# Designing an antibody Fv against a bacterial glutaredoxin

How can an antibody cover greasy side chains without burying their polar neighbors unpartnered? That is the problem posed by this site on a Bacillaceae glutaredoxin, where a helix and its flanking loops mix phenylalanine and methionine with glutamines and charged groups. All structures and outcomes here are model predictions, untested by experiment.

Target: MEVIVFSAKSCGFCHQQSEFLKRNGVEFIEKDVMADKTVFQEFQSLGGTGTPFTIVKRDGAIASKITGFNKDKLVQDLGIEELNG

Starting Fv: VH: QVQLQQSGAELVKPGASVKLSCKASGYDFTFSQIQWVKQRPGQGLEWIGEIITFFRKINYNQKFKGKATLTVDTSSSTAYMQLSSLTSEDSAVYYCANDQLNKSYWGQGTTLTVSS VL: DVVMTQTPLSLPVSLGDQASISCRSSQSLVDSDGDYWLHWYLQKPGQSPKLLIYKVSNRASGVPDRFSGSGSGTDFTLKISRVEAEDLGVYFCSQITADSETFGGGTKLEIK

The two are predicted to dock like this:
Amino acid sequence: MEVIVFSAKSCGFCHQQSEFLKRNGVEFIEKDVMADKTVFQEFQSLGGTGTPFTIVKRDGAIASKITGFNKDKLVQDLGIEELNG
Amino acid sequence: QVQLQQSGAELVKPGASVKLSCKASGYDFTFSQIQWVKQRPGQGLEWIGEIITFFRKINYNQKFKGKATLTVDTSSSTAYMQLSSLTSEDSAVYYCANDQLNKSYWGQGTTLTVSS
Amino acid sequence: DVVMTQTPLSLPVSLGDQASISCRSSQSLVDSDGDYWLHWYLQKPGQSPKLLIYKVSNRASGVPDRFSGSGSGTDFTLKISRVEAEDLGVYFCSQITADSETFGGGTKLEIK
């Protein structure tokens, strides 16, 4: 399973999602849509309309696209055993 | 359907400034990019720069820094390019474009003529 | 600064011929994923440029399979297997970097 998060440094929800994923032991690749023109174009080509934008790949194929910090969908699509905290 | 509608032809004197417009429709302009390209008669395409609307981030070709100023008005879904201190070298067709990697949408072009 | 050089500047053909257009960059601009952001456009007389090929070899929507792109490093090629009247015009390559885009000088595909 590969997780790619399109984000921006000024994005508060991107920071919140990053902390959520780290706390739950999820490895992910973070791509800054503001740092690289090619990253922004990739983001748009995948249907990105806001950040964070999360792509979940399984066996090289896109299994899920998640717009915004959607905790419930992240739990479901990543198979997270959520901790009651 | 994505469409980019550019402003009409301009005839201006050397030393003046001009502001060209590019009105977008058929998609959400709020999180988008608009780039500008220059084409002189009988010559190739020259990338001027781009603006990412949500972040107001601008990338300029170094050659056009100080010549071109890119802005957007998200409420009217319109991108603008102002060209300053015009000379005959600025006479060209100017295109705006929205480049989404596997899809590329171009305006019809605006002809600028700088003549004394 | 990246310089994109296209050859030939003019390519006269007969309809049905195979055509080959070269684009060479002054430096290799591969991204961290090993991809080249090299695109091809066609501009017909009086029209705006239209995307044909993106990232070296991927055809844009609606582009016939007689168009193919290839290359790596600094050398890239657009091929047209059987030229049709609708293919005539000026072809441009472009290469995208992290903060810029550079176009080649163009190749005019025209009737002998």

Numbering is sequential along each chain. Antibody residues carry VH or VL, and all others belong to the target. Each design is built on and compared with the working design, the best so far.

## VH L101M

Which binds more tightly, VH L101M or the starting Fv? The variant is predicted to, and it becomes the working design. In CDR-H3, methionine keeps leucine's packing on Gln41 and Ser45 and adds a backbone hydrogen bond to Gln41, although VH Phe31 loses Phe43. The unbranched side chain may let the loop settle against the helix.

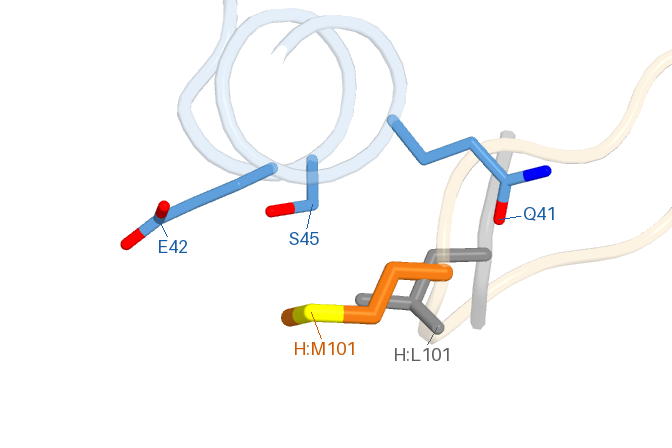
VH L101M beside Gln41, Glu42 and Ser45, with the old side chain gray, the new one orange and target residues blue. These views use one predicted model apiece and draw its polar contacts as dashes; the text follows the consensus of the predictions, so the two can differ.

## VH F31W/M101A

Would VH F31W/M101A strengthen the grip? No, predicted binding stays roughly level, and the pair is set aside. In CDR-H1, tryptophan extends the packing from Thr49 and Gly50 to Phe43 and Thr51, and hydrogen-bonds to the Thr49 backbone. Alanine gives up Ser45 and the hydrogen bond to Gln41, so gain and loss may cancel.

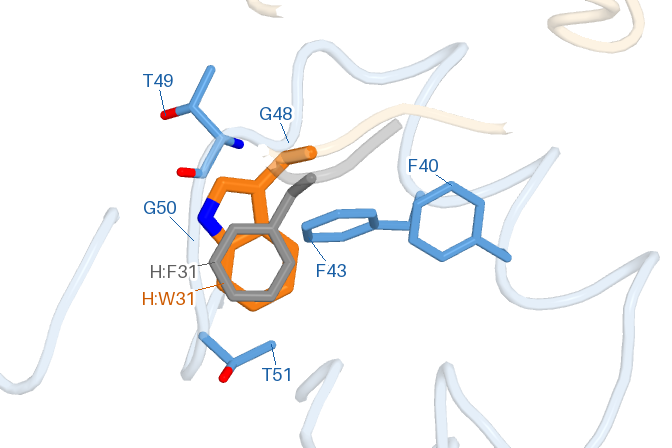
VH F31W with Phe40, Phe43 and Gly48 to Thr51.

## VL I96P/T97V

Would VL I96P/T97V hurt binding? Yes, it is predicted to. In CDR-L3, proline only grazes Lys37, against which isoleucine rests, while position 97 remains marginal. VH Gln35 loses its hydrogen bond to Lys37 and VH Glu50 its packing there. Despite new contacts elsewhere, the lysine's surroundings seem disturbed, though either substitution could be responsible.

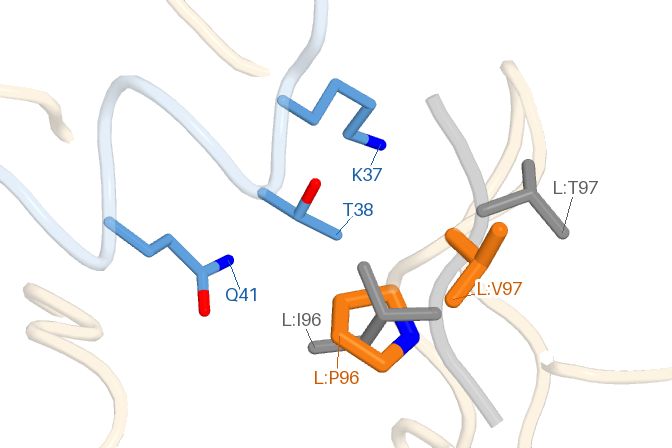
VL I96P/T97V near Lys37, Thr38 and Gln41.

## VL I96H

Would skipping VL I96H mean missing a better binder? No, predicted binding falls sharply. The model cannot place this variant reliably, so its contacts are unknown. A rigid, polar ring plausibly suits the hydrocarbon stem of Lys37 less well than isoleucine does.

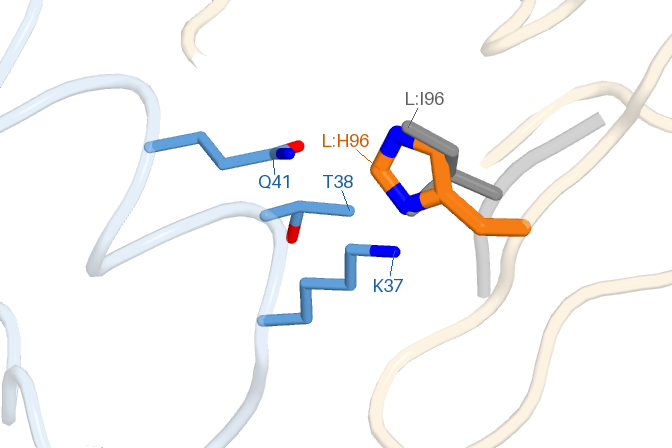
VL I96H near Lys37, Thr38 and Gln41.

## VH N98L with VL S100G

What is the verdict on VH N98L with VL S100G? Strongly unfavorable: much weaker predicted binding. The original CDR3 residues merely brush Gln44 and Lys37, respectively, and the variant has no dependable bound structure. The contacts do not explain the loss; one or both residues may support loop shape.

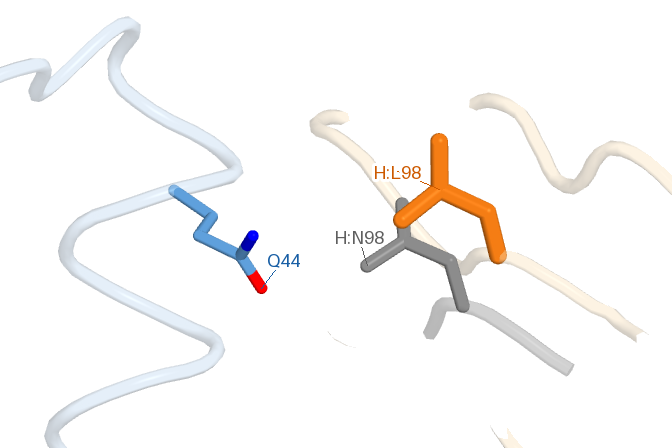
VH N98L beside Gln44.

## VH D28N with VL A98T

Which binds more tightly, VH D28N with VL A98T or the working design? Neither; they look equivalent in the model. VH residue 28 stays at the fringe near Thr49. VL Thr98 keeps alanine's packing on Asp36 and its hydrogen bond with Lys37, a main-chain link that needs no particular side chain.

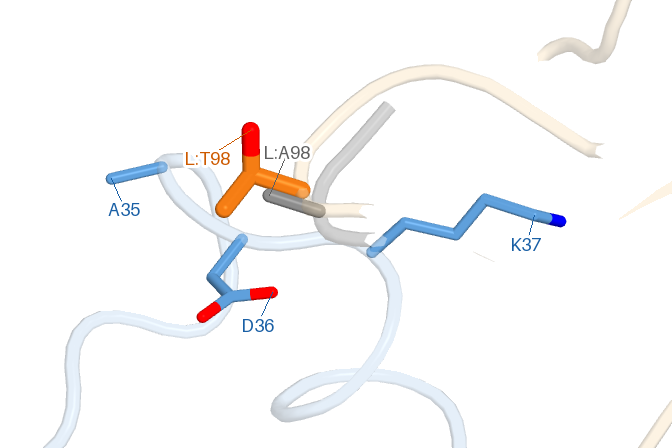
VL A98T with Ala35, Asp36 and Lys37.

## VH S32G/I52M

Would VH S32G/I52M strengthen the grip? No, computed binding holds about steady. VH residue 32 still skims Phe40 and Gln44, and in CDR-H2 methionine takes over isoleucine's packing on Phe40. One greasy side chain apparently serves much like the other.

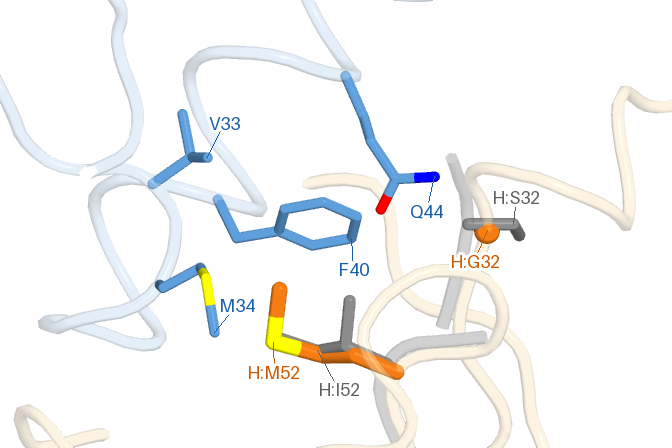
VH S32G/I52M with Val33, Met34, Phe40 and Gln44.

## VH Q33M with VL L29Y

Would VH Q33M with VL L29Y hurt binding? No, the pair is predicted to help, and it joins the working design. Glutamine packs only on Phe40, whereas methionine also reaches Lys37 and Gln41, probably a better match for the ring and the hydrocarbon stems around it. In CDR-L1, where leucine makes no lasting contact, tyrosine hydrogen-bonds to Asp36 and Thr38 and leans on the latter.

Nearby, VH Phe31 gains Phe40 packing and a backbone hydrogen bond to Gln44, while hydrogen bonds from VH Gln35 to Lys37 and VH Asp99 to Gln44 disappear. This comparison cannot divide the credit between the substitutions.

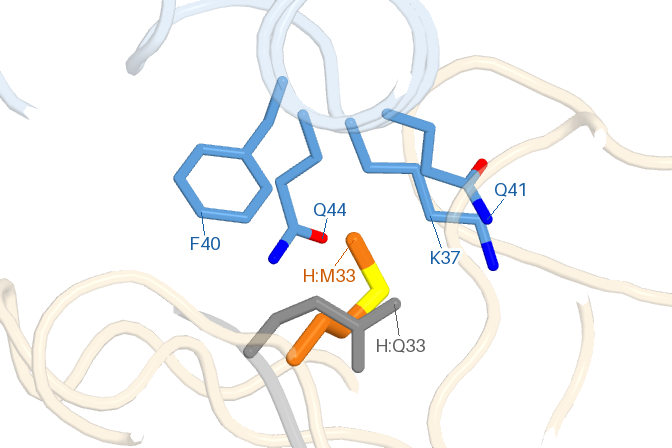
VH Q33M with Lys37, Phe40, Gln41 and Gln44.

## VH K57F with VL W37S

Would skipping VH K57F with VL W37S mean missing a better binder? No, predicted binding declines. Phenylalanine lies against Met34 but cannot supply lysine's hydrogen bond to that residue's backbone. Serine is too small to replace the framework tryptophan's cover over Thr38 and Gln41. Either loss could matter.

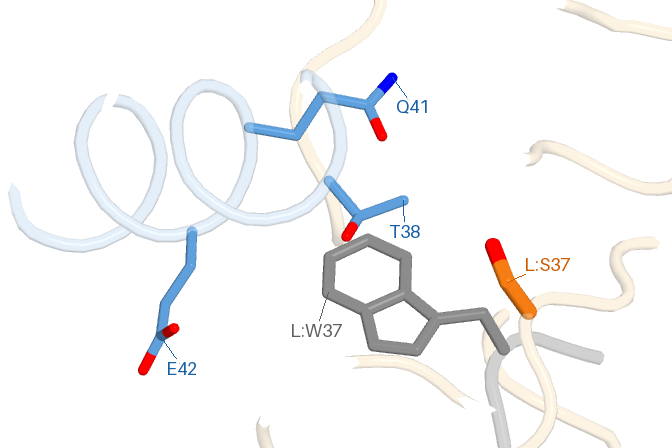
VL W37S near Thr38, Gln41 and Glu42.

## VH F55L with VL S100R

What is the verdict on VH F55L with VL S100R? Unfavorable: weaker predicted binding. In CDR-H2, leucine keeps Met34 but loses phenylalanine's contact with Val33. Arginine preserves serine's backbone hydrogen bond to Lys37 while bringing a like charge near it. Reduced hydrophobic cover, repulsion or both may be to blame.

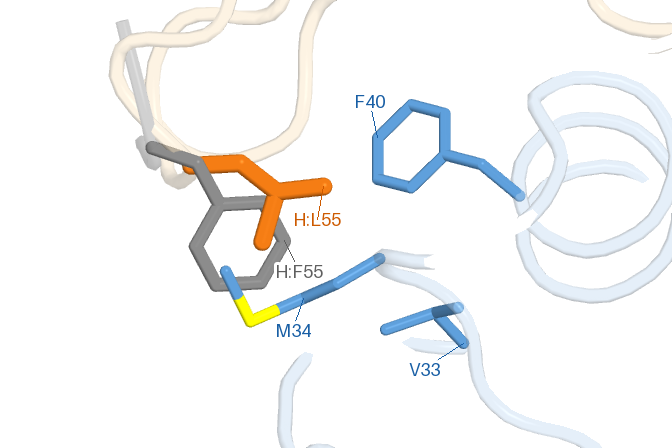
VH F55L with Val33, Met34 and Phe40.

## VH F31M

Which binds more tightly, VH F31M or the working design? The model finds them about equal. Methionine loses Phe40 and Gly50 but retains Phe43, Thr49 and the backbone hydrogen bond to Gln44, suggesting that a ring is optional here.

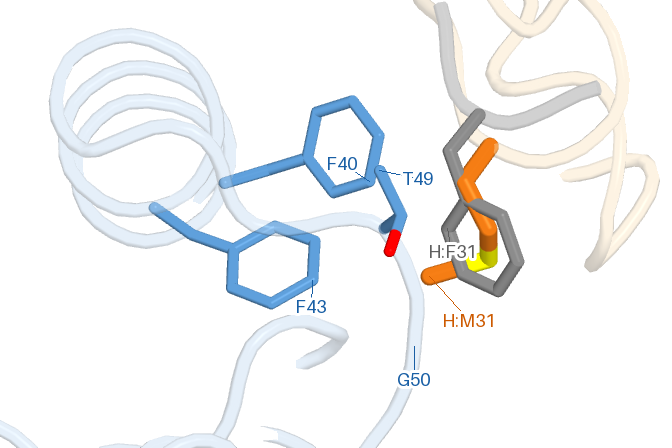
VH F31M with Phe40, Phe43, Thr49 and Gly50.

## VL D99S

Would VL D99S strengthen the grip? No, predicted binding stays roughly where it is. Both residues make only glancing contact with Lys37, so this negative charge seems to contribute little.

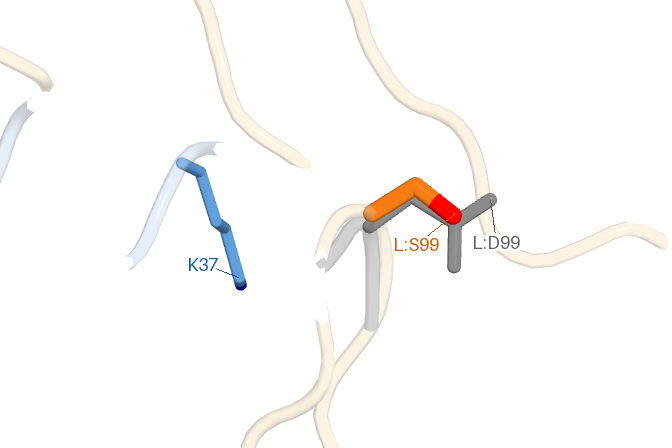
VL D99S near Lys37.

## VH F31L

Would VH F31L hurt binding? No real effect is predicted. Leucine keeps just the Thr49 packing and the backbone hydrogen bond to Gln44, and VL Ile96 slips off Lys37. As with methionine, less packing carries no evident cost.

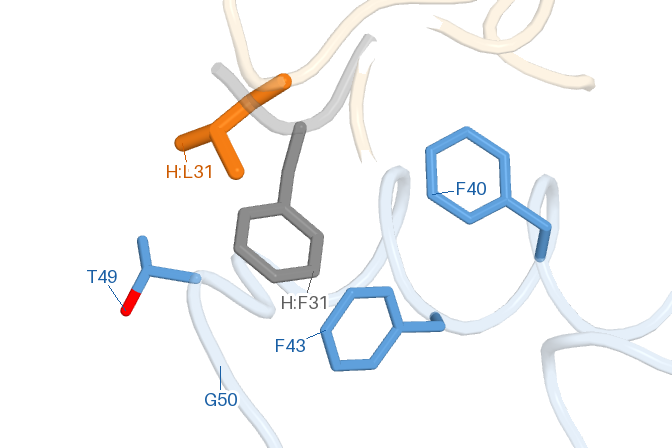
VH F31L with Phe40, Phe43, Thr49 and Gly50.

## VH S32E/D99E

Would skipping VH S32E/D99E mean missing a better binder? No, it is expected to bind about the same. VH Glu32 gains a hydrogen bond to Gln44, while VH Glu99 loses aspartate's hydrogen bonding to Gln41. The exchange between the two glutamines may roughly balance.

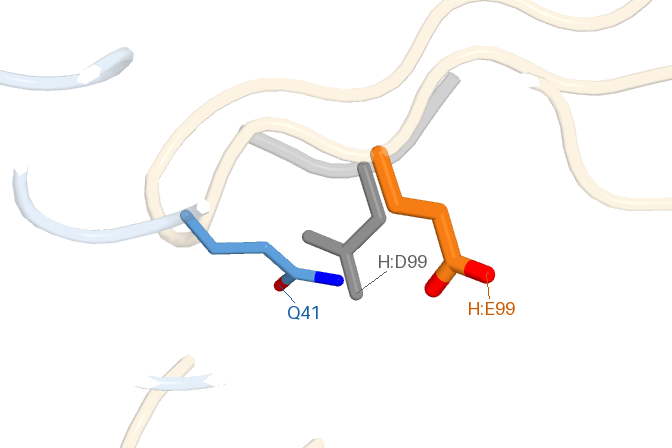
VH D99E beside Gln41.

## VL E101Y

What is the verdict on VL E101Y? Unfavorable: predicted binding weakens. Neither CDR-L3 residue does more than brush Lys37, but VH Asp99 loses a hydrogen bond to Gln41, while VH Asn102 gains contact with Ser45. Losing a charge near the lysine, or shifting CDR-H3 with a bulky ring, could explain the decline.

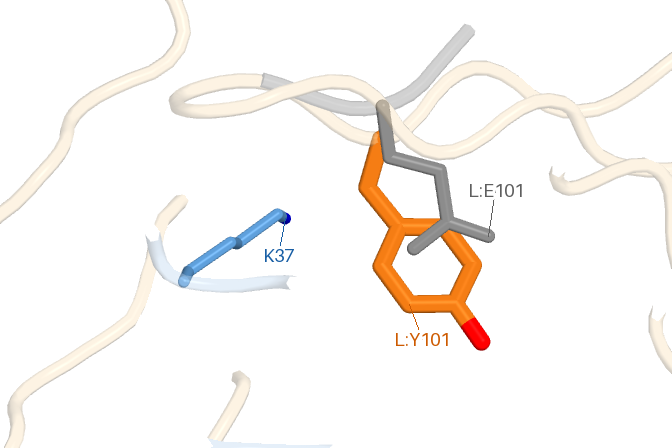
VL E101Y near Lys37.

## VL Y29D

Which binds more tightly, VL Y29D or the working design? Neither is clearly ahead in the prediction, although aspartate loses all of tyrosine's contacts with Asp36 and Thr38. Those contacts therefore seem dispensable, which suggests that VH Q33M supplies most of the earlier pair's benefit.

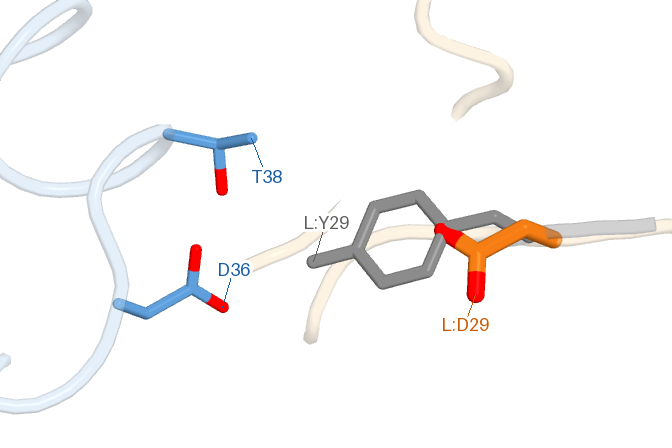
VL Y29D near Asp36 and Thr38.

## VH F31W/M101A

Would VH F31W/M101A strengthen the grip with VH Met33 and VL Tyr29 in place? Yes, predicted binding improves, and the pair is kept. Tryptophan again spans Phe43 and Thr49 to Thr51 and hydrogen-bonds to the Thr49 backbone, giving up phenylalanine's contacts with Phe40 and Gln44. This time alanine trades methionine's packing for a main-chain hydrogen bond with Gln41, and Gln44 gains hydrogen bonds from VH Asn98 and the VH Met33 backbone. The changed surroundings apparently let the pair seat better, though neither substitution is tried alone.

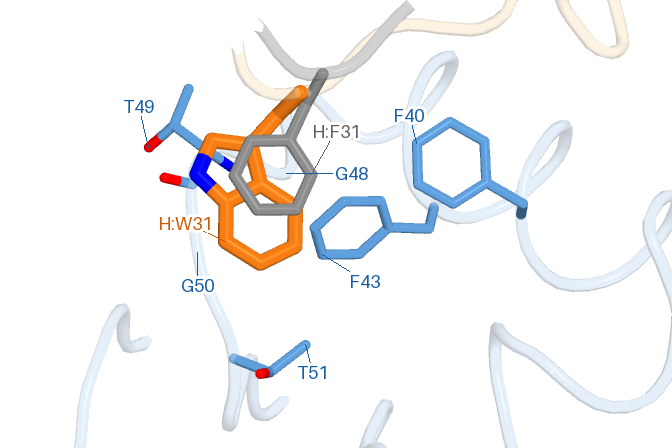
VH F31W with Phe40, Phe43 and Gly48 to Thr51.

## What this target wants

The best design carries VH F31W/Q33M/M101A and VL L29Y. It has a confidently modelled interface and is predicted to bind far better than the starting Fv.

Final Fv: VH: QVQLQQSGAELVKPGASVKLSCKASGYDFTWSMIQWVKQRPGQGLEWIGEIITFFRKINYNQKFKGKATLTVDTSSSTAYMQLSSLTSEDSAVYYCANDQANKSYWGQGTTLTVSS VL: DVVMTQTPLSLPVSLGDQASISCRSSQSYVDSDGDYWLHWYLQKPGQSPKLLIYKVSNRASGVPDRFSGSGSGTDFTLKISRVEAEDLGVYFCSQITADSETFGGGTKLEIK

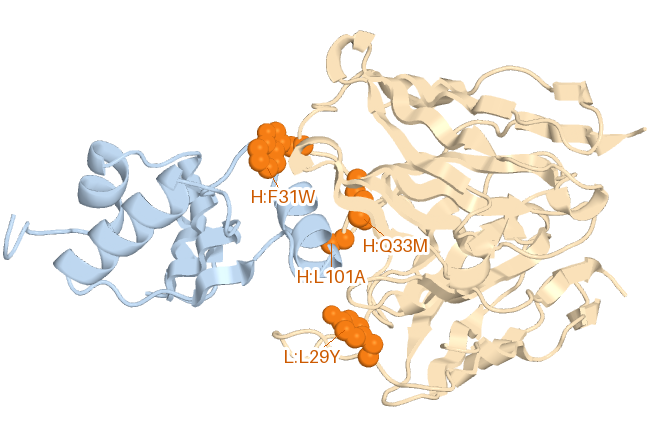
The final complex, with the target pale blue, the Fv pale orange and side chains that differ from the start as orange spheres.

The predictions favor hydrophobic cover along the helix: methionine at VH 33 across Lys37, Phe40 and Gln41, and an aliphatic residue at VH 52 on Phe40. Lys37 sits against VL Ile96, with a salt bridge to VH Glu50 and backbone hydrogen bonds from CDR-L3. Gln41 and Gln44 find hydrogen-bond partners in CDR-H3.

At the flanking loops, the model favors tryptophan at VH 31 by Thr49, when combined with alanine at VH 101 and the earlier substitutions. It also supports retaining aromatic VH Phe55 over Val33 and Met34, the hydrogen-bond donor VH Lys57, and bulky VL Trp37 over Thr38 and Gln41, although these are changed only in pairs.

The predictions argue against histidine at VL 96, tyrosine at VL 101, and the pairs VL I96P/T97V and VH N98L with VL S100G. Contacts alone are an incomplete guide: VL Tyr29 looks well engaged yet proves replaceable in the model, while VL Glu101 looks peripheral and is better left alone.